# Mutating a nanobody against a 4-fold beta flower protein

The starting design is a 117-residue nanobody that sits against a helix and neighbouring loops of a 4-fold beta flower protein from Actinomycetes.

Target: MVETTLYNKNGTPQAYIASDGETIYTWDGQAVAYISDGRVFGWNGCHLGWWQDGIVYDGSGSRVGFIGQRCPVVRSISPIKSIKSIRSIKSIRSVPSVRPVLSLGSSQLDLREFLIAGA

Starting nanobody: DVQLVESGGGVVQPGGSLRLSCVASGYTFSFLLMGWYRQAPGKEREKVAHITTNGFTDYADSAKGRFTISRDESKNTVYLQMNSLRPEDTAAYYCRAILIRSARVYWGQGTLVTVSS

Predicted structure:
């Protein structure tokens, strides 16, 4: 099953979505976040942002991450994935934030720092 | 607004150690993702380390094994313990805070670290 690379705004591959289509790993094999119903949550259940059409949006509605097809710049070659670590039990999810207007603007955050915020 | 005040910089010989501190105010510290960046003369500012609200740490390759980031909730303070310092670690070191839910980023004014023989 194909796993999907997530790139930051500079085309750097910083994470990937597992074959379940929802679990987000860093290259060291740690599950840090997950996608549920168009929302991105940290492993601790904190609502981090939004997922729509292959783009990760931060809490302000700015673009923080992209699948390859949506990345606006030339992409770097992905690292070799480490063996996935045994996942801890997810915490209970917080109530999601109110959805902002999603924009074409770039986030001030880097994708990695965004995704690990709730790990 | 979040205010960040760094301290602990100075001059040290190669192989020495320093501990940087950054005191945060103006927001609930437990909601801030904290980090350290540095900028050497003529170079771009680069990540050194991050620490999340839950204590998850992330380091740049140049810092791994030598630097340790930590946070003390009771003092609203993030630390960077720098060991085995080298001349190439000479830089201004900046504290960075992120409020993830609003995607807001805050910077301190910096503290200078000089590693020279």
């Amino acid at each position: 099953m194909v796993e999907t690379t997530l790139y930051n705004k500079n085309g750097t591959p910083q994470a990937y979505i597992a074959s379940d289509g929802e679990t987000i790993y860093t290259w060291d094999g740690q599950a840090v976040a997950y996608i549920s119903d168009g929302r991105v949550f940290g492993w601790n259940g904190c609502h981090l942002g939004w997922w729509q059409d292959g783009i990760v949006y931060d809490g302000s509605g700015s673009r923080v991450g992209f699948i390859g097809q949506r990345c606006p710049v030339v992409r770097s070659i992905s690292p070799i994935k480490s063996i996935k670590s045994i996942r801890s039990i997810k915490s209970i999810r917080s109530v999601p934030s109110v959805r902002p207007v999603l924009s074409l603007g770039s986030s001030q955050l880097d994708l990695r720092e965004f995704l690990i915020a709730g790990a | 607004d979040v205010q960040l005040v760094e301290s602990g910089g100075g001059v040290v010989q190669p192989g020495g150690s320093l501990r940087l501190s950054c005191v945060a105010s103006g927001y609930t510290f437990s909601f801030l993702l904290m980090g350290w960046y540095r900028q050497a003369p003529g170079k771009e500012r680069e990540k050194v380390a991050h620490i999340t609200t839950n204590g998850f740490t992330d380091y740049a390759d140049s810092a791994k094994g030598r630097f340790t980031i930590s946070r003390d909730e009771s003092k609203n303070t993030v630390y960077l313990q720098m060991n085995s310092l080298r001349p190439e670690d000479t830089a201004a070191y900046y504290c960075r805070a992120i409020l993830i839910r609003s995607a807001r980023v805050y910077w301190g004014q910096g503290t200078l670290v000089t590693v020279s023989s």

Numbering is sequential along each chain, with no antibody scheme. All structures and binding effects here are predicted, and none is measured.

The nanobody's D58 and R96 form salt bridges with the target helix at R112 and E113, respectively. Its L33, T52, F56 and I100 cover the helix's nonpolar residues, target F114, I116 and A117, while CDR3 extends across to target L109, D58 and S97. Every mutation below is in the nanobody.

## 1. Positions 56, 98 and 101

With F56→Y, I98→V and R101→K, the modelled interface improves. The CDR2 tyrosine keeps the ring against target I116 and A119 and adds a hydrogen bond to target Q30. In CDR3, the smaller valine holds target L109 but loses E113, and lysine gives up arginine's hydrogen bond to target S97. No single mutation can take the credit, and all three are carried forward.

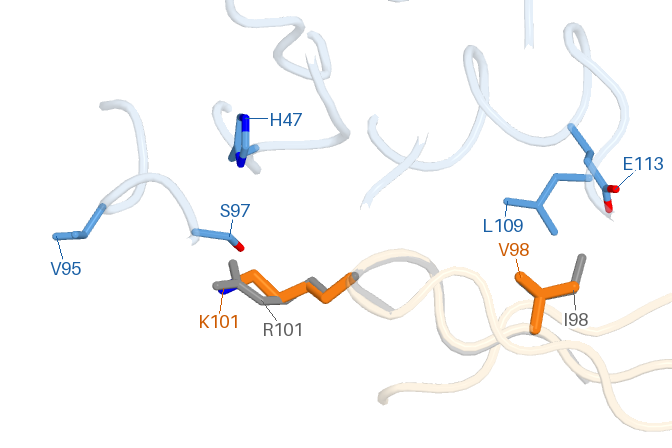
R101→K and I98→V near target S97, L109 and E113, with old side chains gray, new ones orange and target residues blue. Each close-up shows one of several predicted models, with close polar atoms joined by dashes; the discussion ignores those that don't recur across predictions.

## 2. Positions 50, 101 and 103

H50→F, K101→R and A103→G make the modelled interaction much weaker, leaving no reliable pose. H50 in CDR2 rested on target E113, A103 on target D58, and K101 only grazed the surface. These contacts do not explain so large a loss.

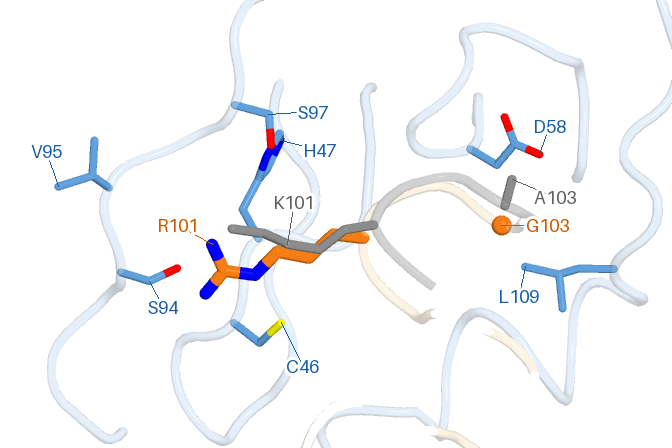
K101→R and A103→G near target H47, D58 and S97.

## 3. Positions 33, 58 and 105

After L33→F, D58→N and V105→N, the modelled interface deteriorates sharply and the nanobody cannot be placed with confidence. Asparagine resembles aspartate in shape but lacks the charge to pair with target R112. Phenylalanine may also crowd target A117, where CDR1's L33 sat. V105 had little contact to lose.

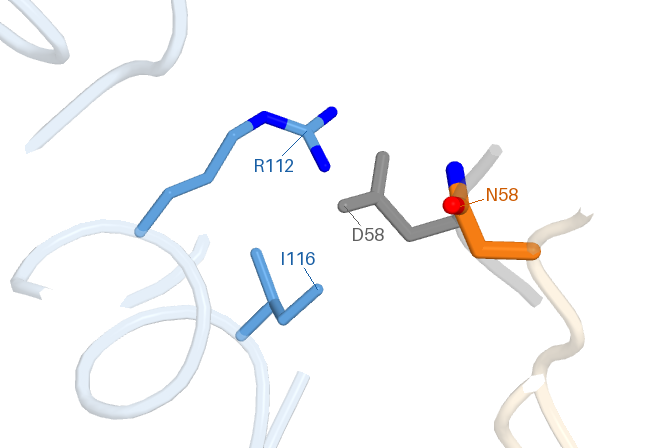
D58→N beside target R112 and I116.

## 4. Positions 33, 58 and 96

The mutant with L33→W, D58→W and R96→L has a far weaker modelled interaction and no dependable pose. Neither salt bridge can form, and leucine cannot replace R96's hydrogen bond to the backbone of target Q108. Target R112 and E113 probably need charged partners more than added bulk.

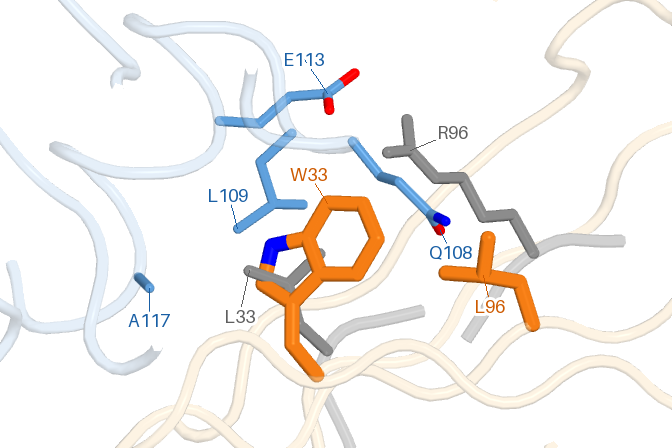
L33→W and R96→L near target Q108, E113 and A117.

## 5. Positions 52, 58 and 96

T52→W, D58→W and R96→Q cause the modelled interface to deteriorate badly, and docking becomes uncertain. Glutamine is polar but uncharged, so both salt bridges are again forfeited. Tryptophan may also be too large for the space T52 fills against target I116 and A117.

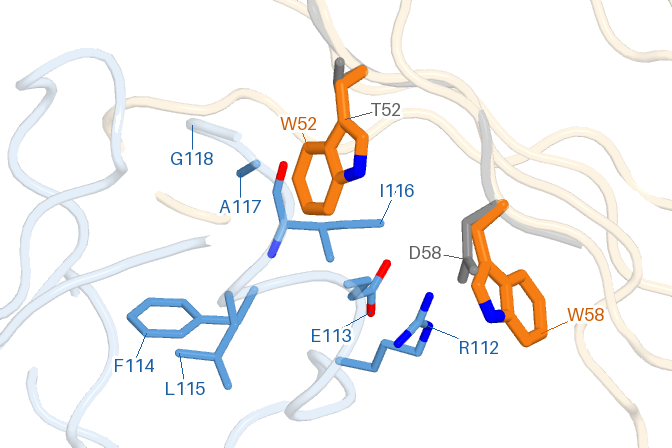
T52→W and D58→W, laid onto the earlier design's pose, against target R112, I116 and A117.

## 6. Positions 33, 56, 98 and 100

Combining L33→V, Y56→L, V98→I and I100→P leaves the modelled interaction far weaker, without a settled pose. The charges survive, but the nonpolar cover changes. Valine shortens the reach toward target A117, leucine removes the ring beside target I116, and proline constrains CDR3 where I100 met target L48 and A117. Isoleucine at 98 simply restores the starting residue.

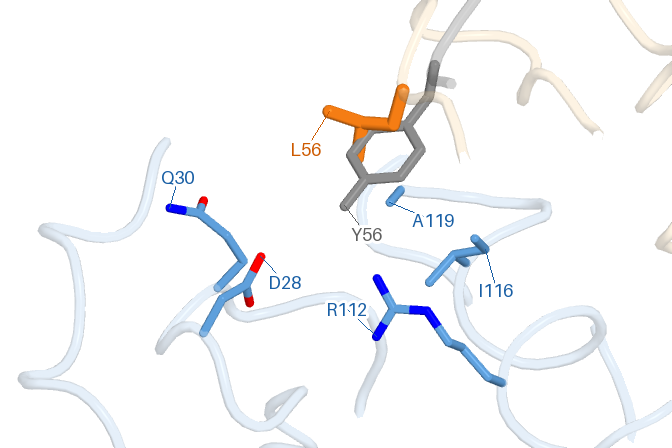
Y56→L near target Q30, I116 and A119.

## 7. Positions 50, 102, 104 and 105

H50→F, S102→H, R104→A and V105→G make the modelled interaction stronger. The more hydrophobic F50 lies against target I116 as well as E113. The backbone of G105 hydrogen-bonds to target Q108, perhaps because glycine allows a closer approach. A104 brushes that same loop, and H102 makes no lasting contact.

Framework Y37 gains a hydrogen bond to target E113, which V98 now touches too. The nanobody's D58 loses packing against target R112 but keeps the salt bridge. This mutant becomes the running best, so H50→F, which also appeared in mutant 2, is tolerated in this combination.

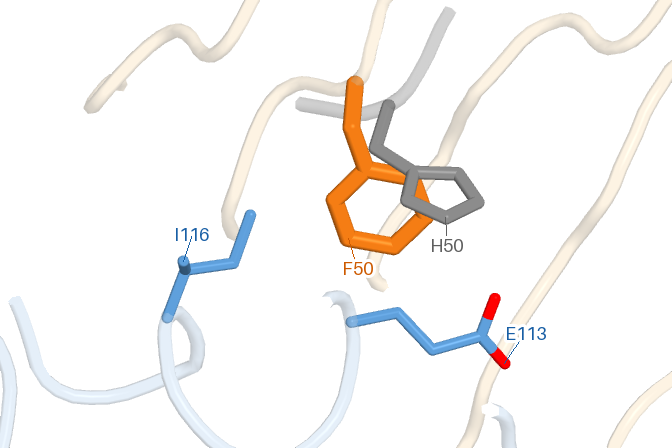
H50→F against target E113 and I116.

## 8. Positions 33, 50, 54 and 105

With L33→W, F50→R, N54→D and G105→P, the modelled interface deteriorates severely and yields no trustworthy pose. Arginine could in principle pair with target E113, but it adds positive charge near target R112 and the nanobody's own R96. Proline restricts the backbone that bonded to target Q108, and tryptophan may crowd target A117. N54 was only peripheral.

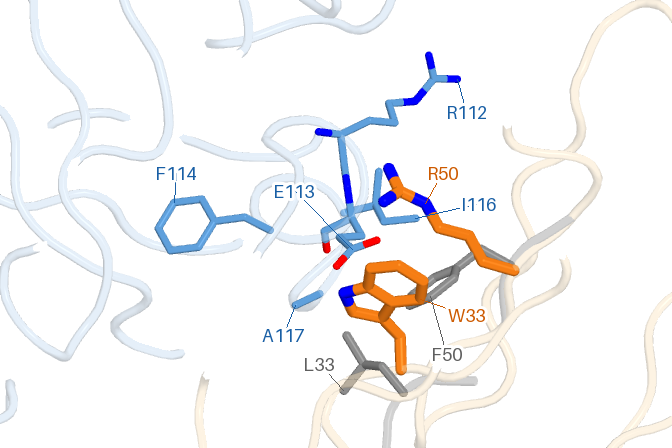
L33→W and F50→R, overlaid on the earlier design's pose, near target R112, E113 and A117.

## 9. Positions 50, 98, 104 and 105

F50→H, V98→I, A104→R and G105→V all restore starting residues, and the modelled interaction gets weaker. Histidine hydrogen-bonds to target E113 but loses I116. V105 leans on target Q108 without the backbone bond, R104 finds no steady partner, and I98 touches the same residues as valine. H102 is still present, so it seems not to account for mutant 7's gain alone.

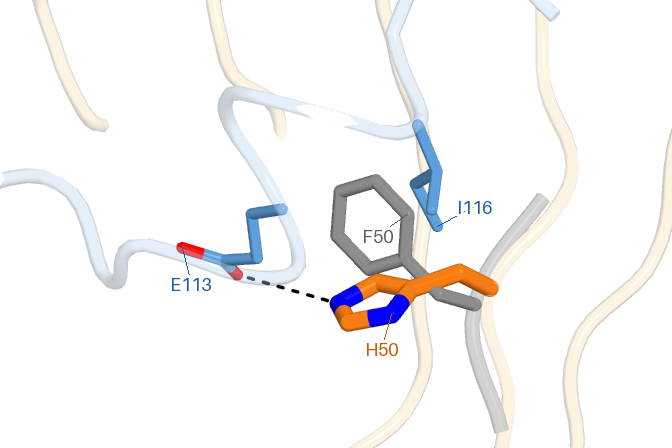
F50→H beside target E113 and I116.

## 10. Positions 50, 58 and 105

The modelled interface deteriorates greatly under F50→Y, D58→Y and G105→P, and no clear pose emerges. Tyrosine at 58 offers target R112 a ring in place of a negative charge, and position 50 must accommodate an extra hydroxyl against the helix. Proline may again disturb the approach to target Q108.

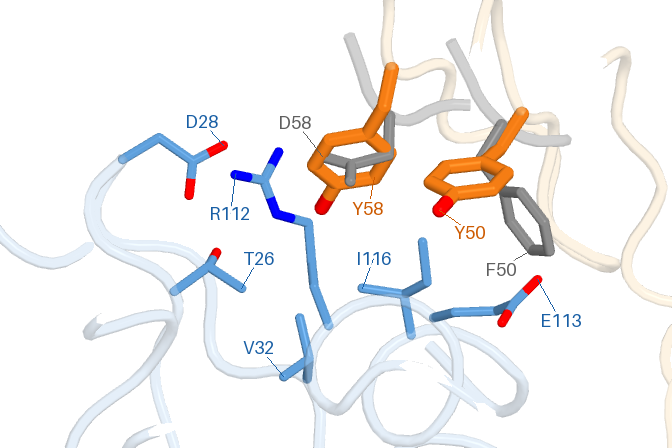
D58→Y and F50→Y near target R112, E113 and I116.

## 11. Positions 50, 52, 58 and 96

F50→T, T52→A, D58→G and R96→N give a much weaker modelled interaction, with the placement unresolved. Every side chain shrinks, which probably uncovers target I116 and A117 while removing the salt bridges to target R112 and E113.

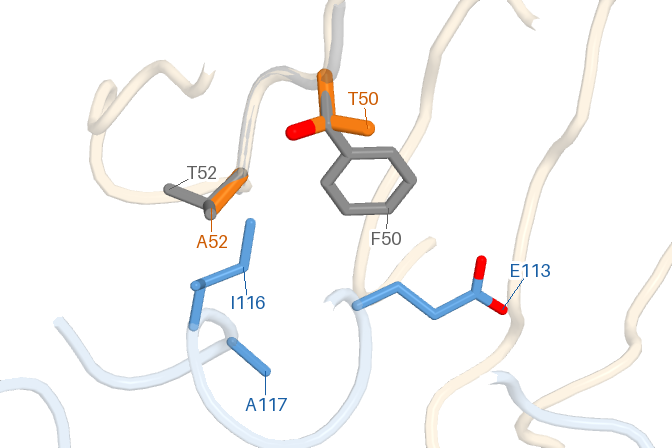
F50→T and T52→A, superposed on the earlier design's pose, near target E113, I116 and A117.

## 12. Positions 33, 58 and 105

When L33→N, D58→N and G105→D are combined, the modelled interface deteriorates heavily and has no reliable geometry. A polar amide is probably a poor partner for the methyl group of target A117. The charge facing target R112 is gone, and aspartate makes the backbone beside target Q108 less flexible.

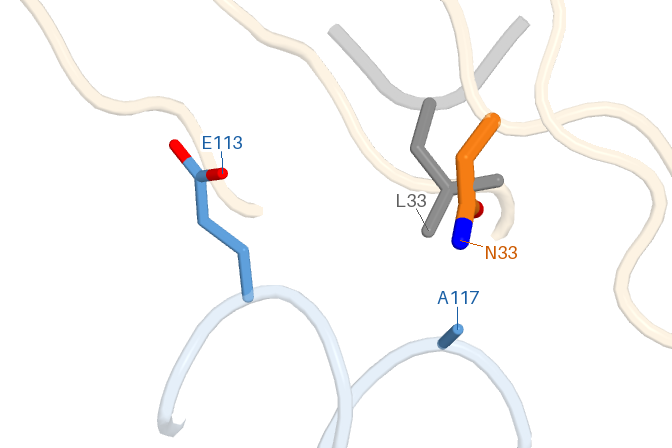
L33→N near target E113 and A117.

## 13. Positions 33, 56 and 58

L33→F, Y56→F and D58→N make the modelled interaction far weaker, and the pose is uncertain. In the running best Y56 lies on target I116 and A119, as phenylalanine did at the start. Suspicion therefore falls on the pair shared with mutant 3: a larger residue facing target A117 and a neutral one facing target R112.

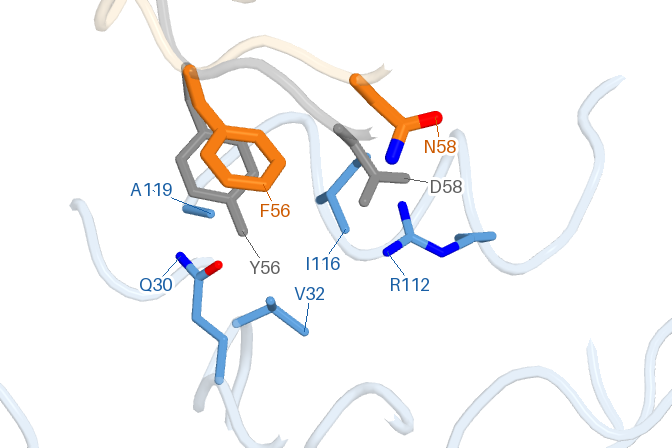
Y56→F and D58→N near target Q30, R112 and I116.

## 14. Positions 50, 58 and 105

With F50→I, D58→M and G105→L, the modelled interface deteriorates markedly, although a pose remains. Methionine touches target R112 and I116 without a salt bridge, and I50 keeps target E113 but loses I116. L105 rests on target Q108 and L109, but neither it nor R96 hydrogen-bonds to Q108. New bonds from N54 to the target A119 backbone and from Y56 to target Q30 do not compensate. Nonpolar contact seems a poor substitute for the lost polar pairings.

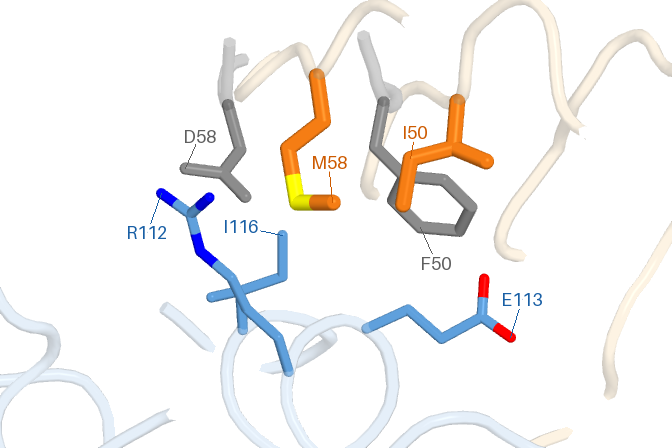
D58→M and F50→I against target R112, E113 and I116.

## 15. Positions 96, 100, 103 and 104

Four CDR3 mutations, R96→G, I100→M, A103→N and A104→P, leave the modelled interaction much weaker and the docking undefined. Glycine removes the side chain that linked target E113 and Q108. Flexible methionine may fit target L48, F114 and A117 less snugly than isoleucine, while asparagine and proline could reshape the loop beside target D58 and L109.

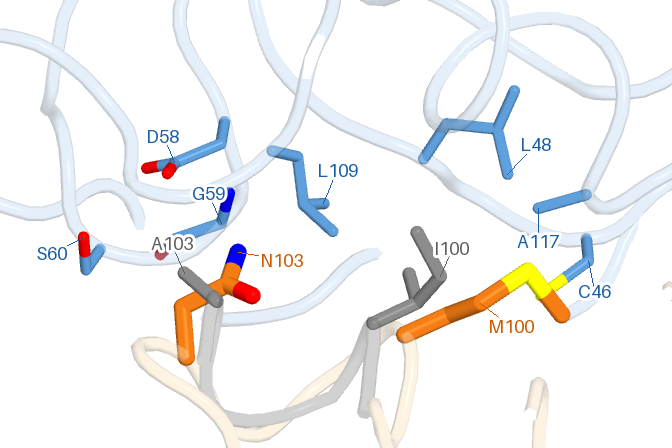
I100→M and A103→N near target L48, D58 and A117.

## 16. Positions 56, 98 and 100

Y56→R, V98→P and I100→A bring a steep deterioration in the modelled interface, with no convincing pose. Arginine puts a charge against target I116, and proline constrains CDR3 over target L109. Alanine is probably too short to fill I100's place among target L48, F114 and A117.

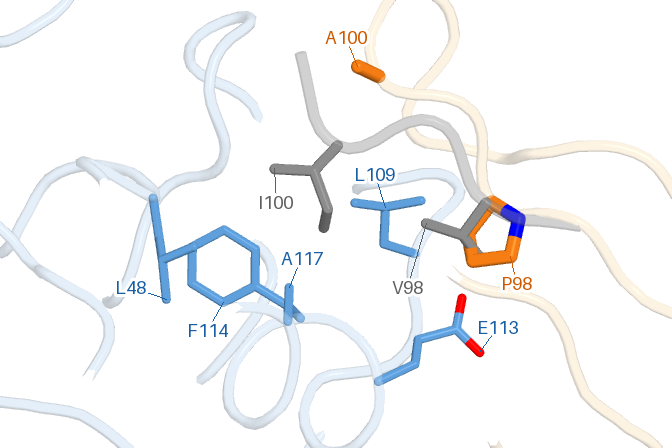
I100→A and V98→P, laid onto the earlier design's pose, near target L48, L109 and F114.

## 17. Positions 33, 104 and 105

For L33→Y, A104→Y and G105→W, the modelled interaction gets far weaker and no pose is well supported. Large aromatics replace smaller residues facing target A117, Q108 and L109. Crowding is a plausible cause, since both salt-bridging residues remain.

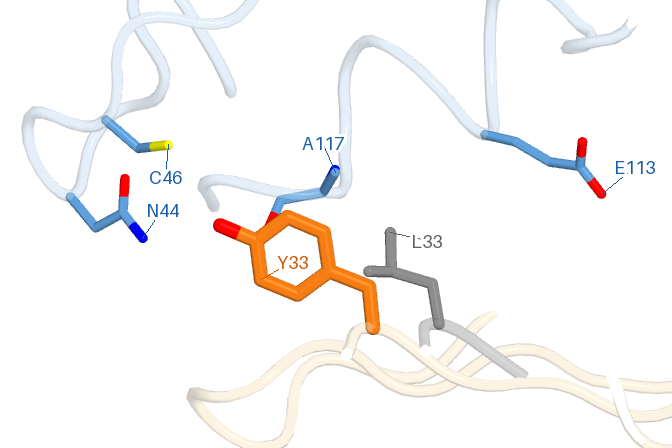
L33→Y near target C46, E113 and A117.

## 18. Positions 56, 58, 96 and 105

The modelled interface deteriorates drastically with Y56→L, D58→E, R96→V and G105→S, leaving the orientation in doubt. Glutamate keeps the charge facing target R112, at a longer reach. But valine cannot pair with target E113, leucine removes the ring over target I116, and serine restricts the backbone near target Q108, so glutamate cannot be judged separately.

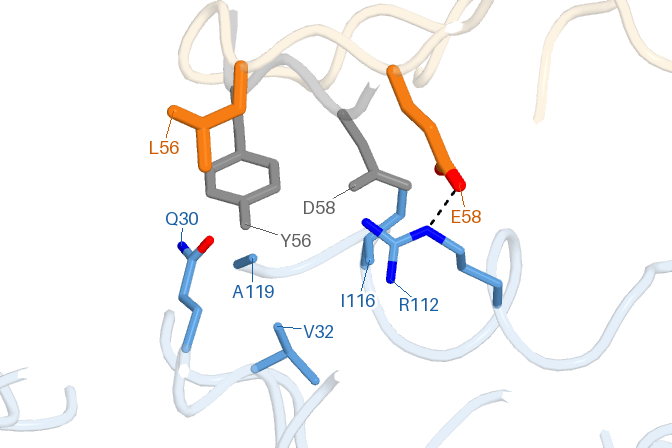
D58→E and Y56→L near target Q30, R112 and I116.

## 19. Positions 32, 101 and 103

L32→N, K101→R and A103→G make the modelled interaction stronger, and all three are kept. The new contacts are light. N32 in CDR1 grazes target C46 and A117, R101 brushes target G59 and S97, and G103 trades packing on target D58 for glancing contact with it and nearby loops. F50 shifts from target I116 to R112.

These changes do not clearly explain the gain. All of mutant 2's mutations are now present, which suggests that their effect depends on the surrounding sequence.

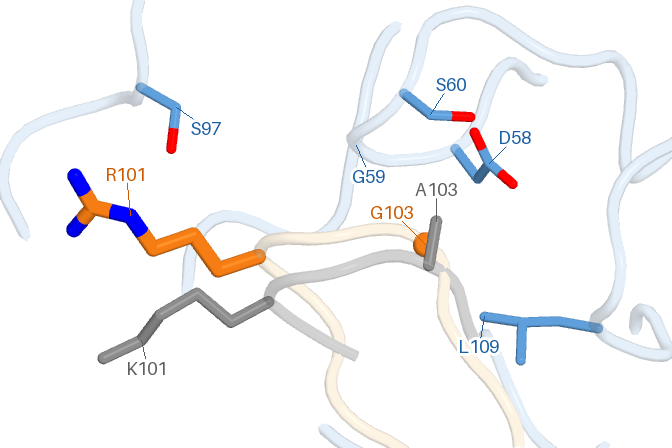
A103→G and K101→R near target D58, G59 and S97.

## The overall best design

Mutant 19 is the best of the run, combining the mutations of mutants 1, 7 and 19, with position 101 back to arginine. Its modelled interface is confident and greatly improved over the start.

Final nanobody: DVQLVESGGGVVQPGGSLRLSCVASGYTFSFNLMGWYRQAPGKEREKVAFITTNGYTDYADSAKGRFTISRDESKNTVYLQMNSLRPEDTAAYYCRAVLIRHGAGYWGQGTLVTVSS

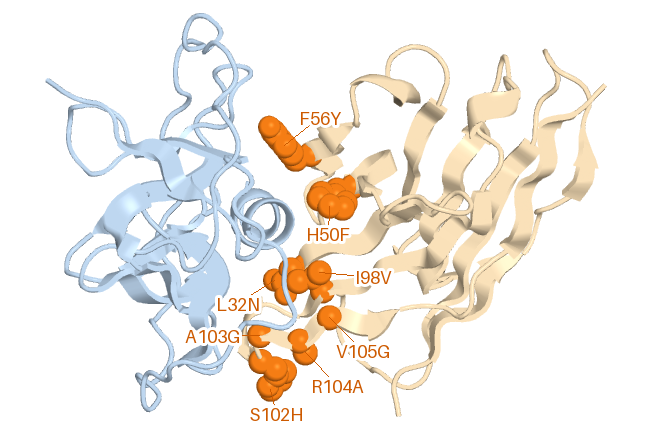
The final complex, with the target pale blue, the nanobody pale orange and side chains that differ from the start as orange spheres.

## What this target wants

The predictions favor charge pairing at the target helix, with nanobody D58 facing target R112 and nanobody R96 facing target E113, supported by a hydrogen bond from framework Y37. Every mutant that replaces D58 or R96 fares far worse, though always alongside other mutations.

Around those charges, they favor closely fitted packing: leucine at 33 and compact threonine at 52 over target I116 and A117, an aromatic ring at 56 on target I116 and A119, and phenylalanine at 50 against target R112 and E113. In CDR3, valine at 98 covers target L109, and isoleucine at 100 fits target L48, F114 and A117. Small residues are favored at 103 to 105, where the G105 backbone bonds to target Q108.

The predictions argue against neutralizing either salt bridge, putting large aromatics at 33, 52 or 105, shrinking I100, or introducing proline into CDR3. Since no mutation is tested alone, these preferences are inferred from combinations.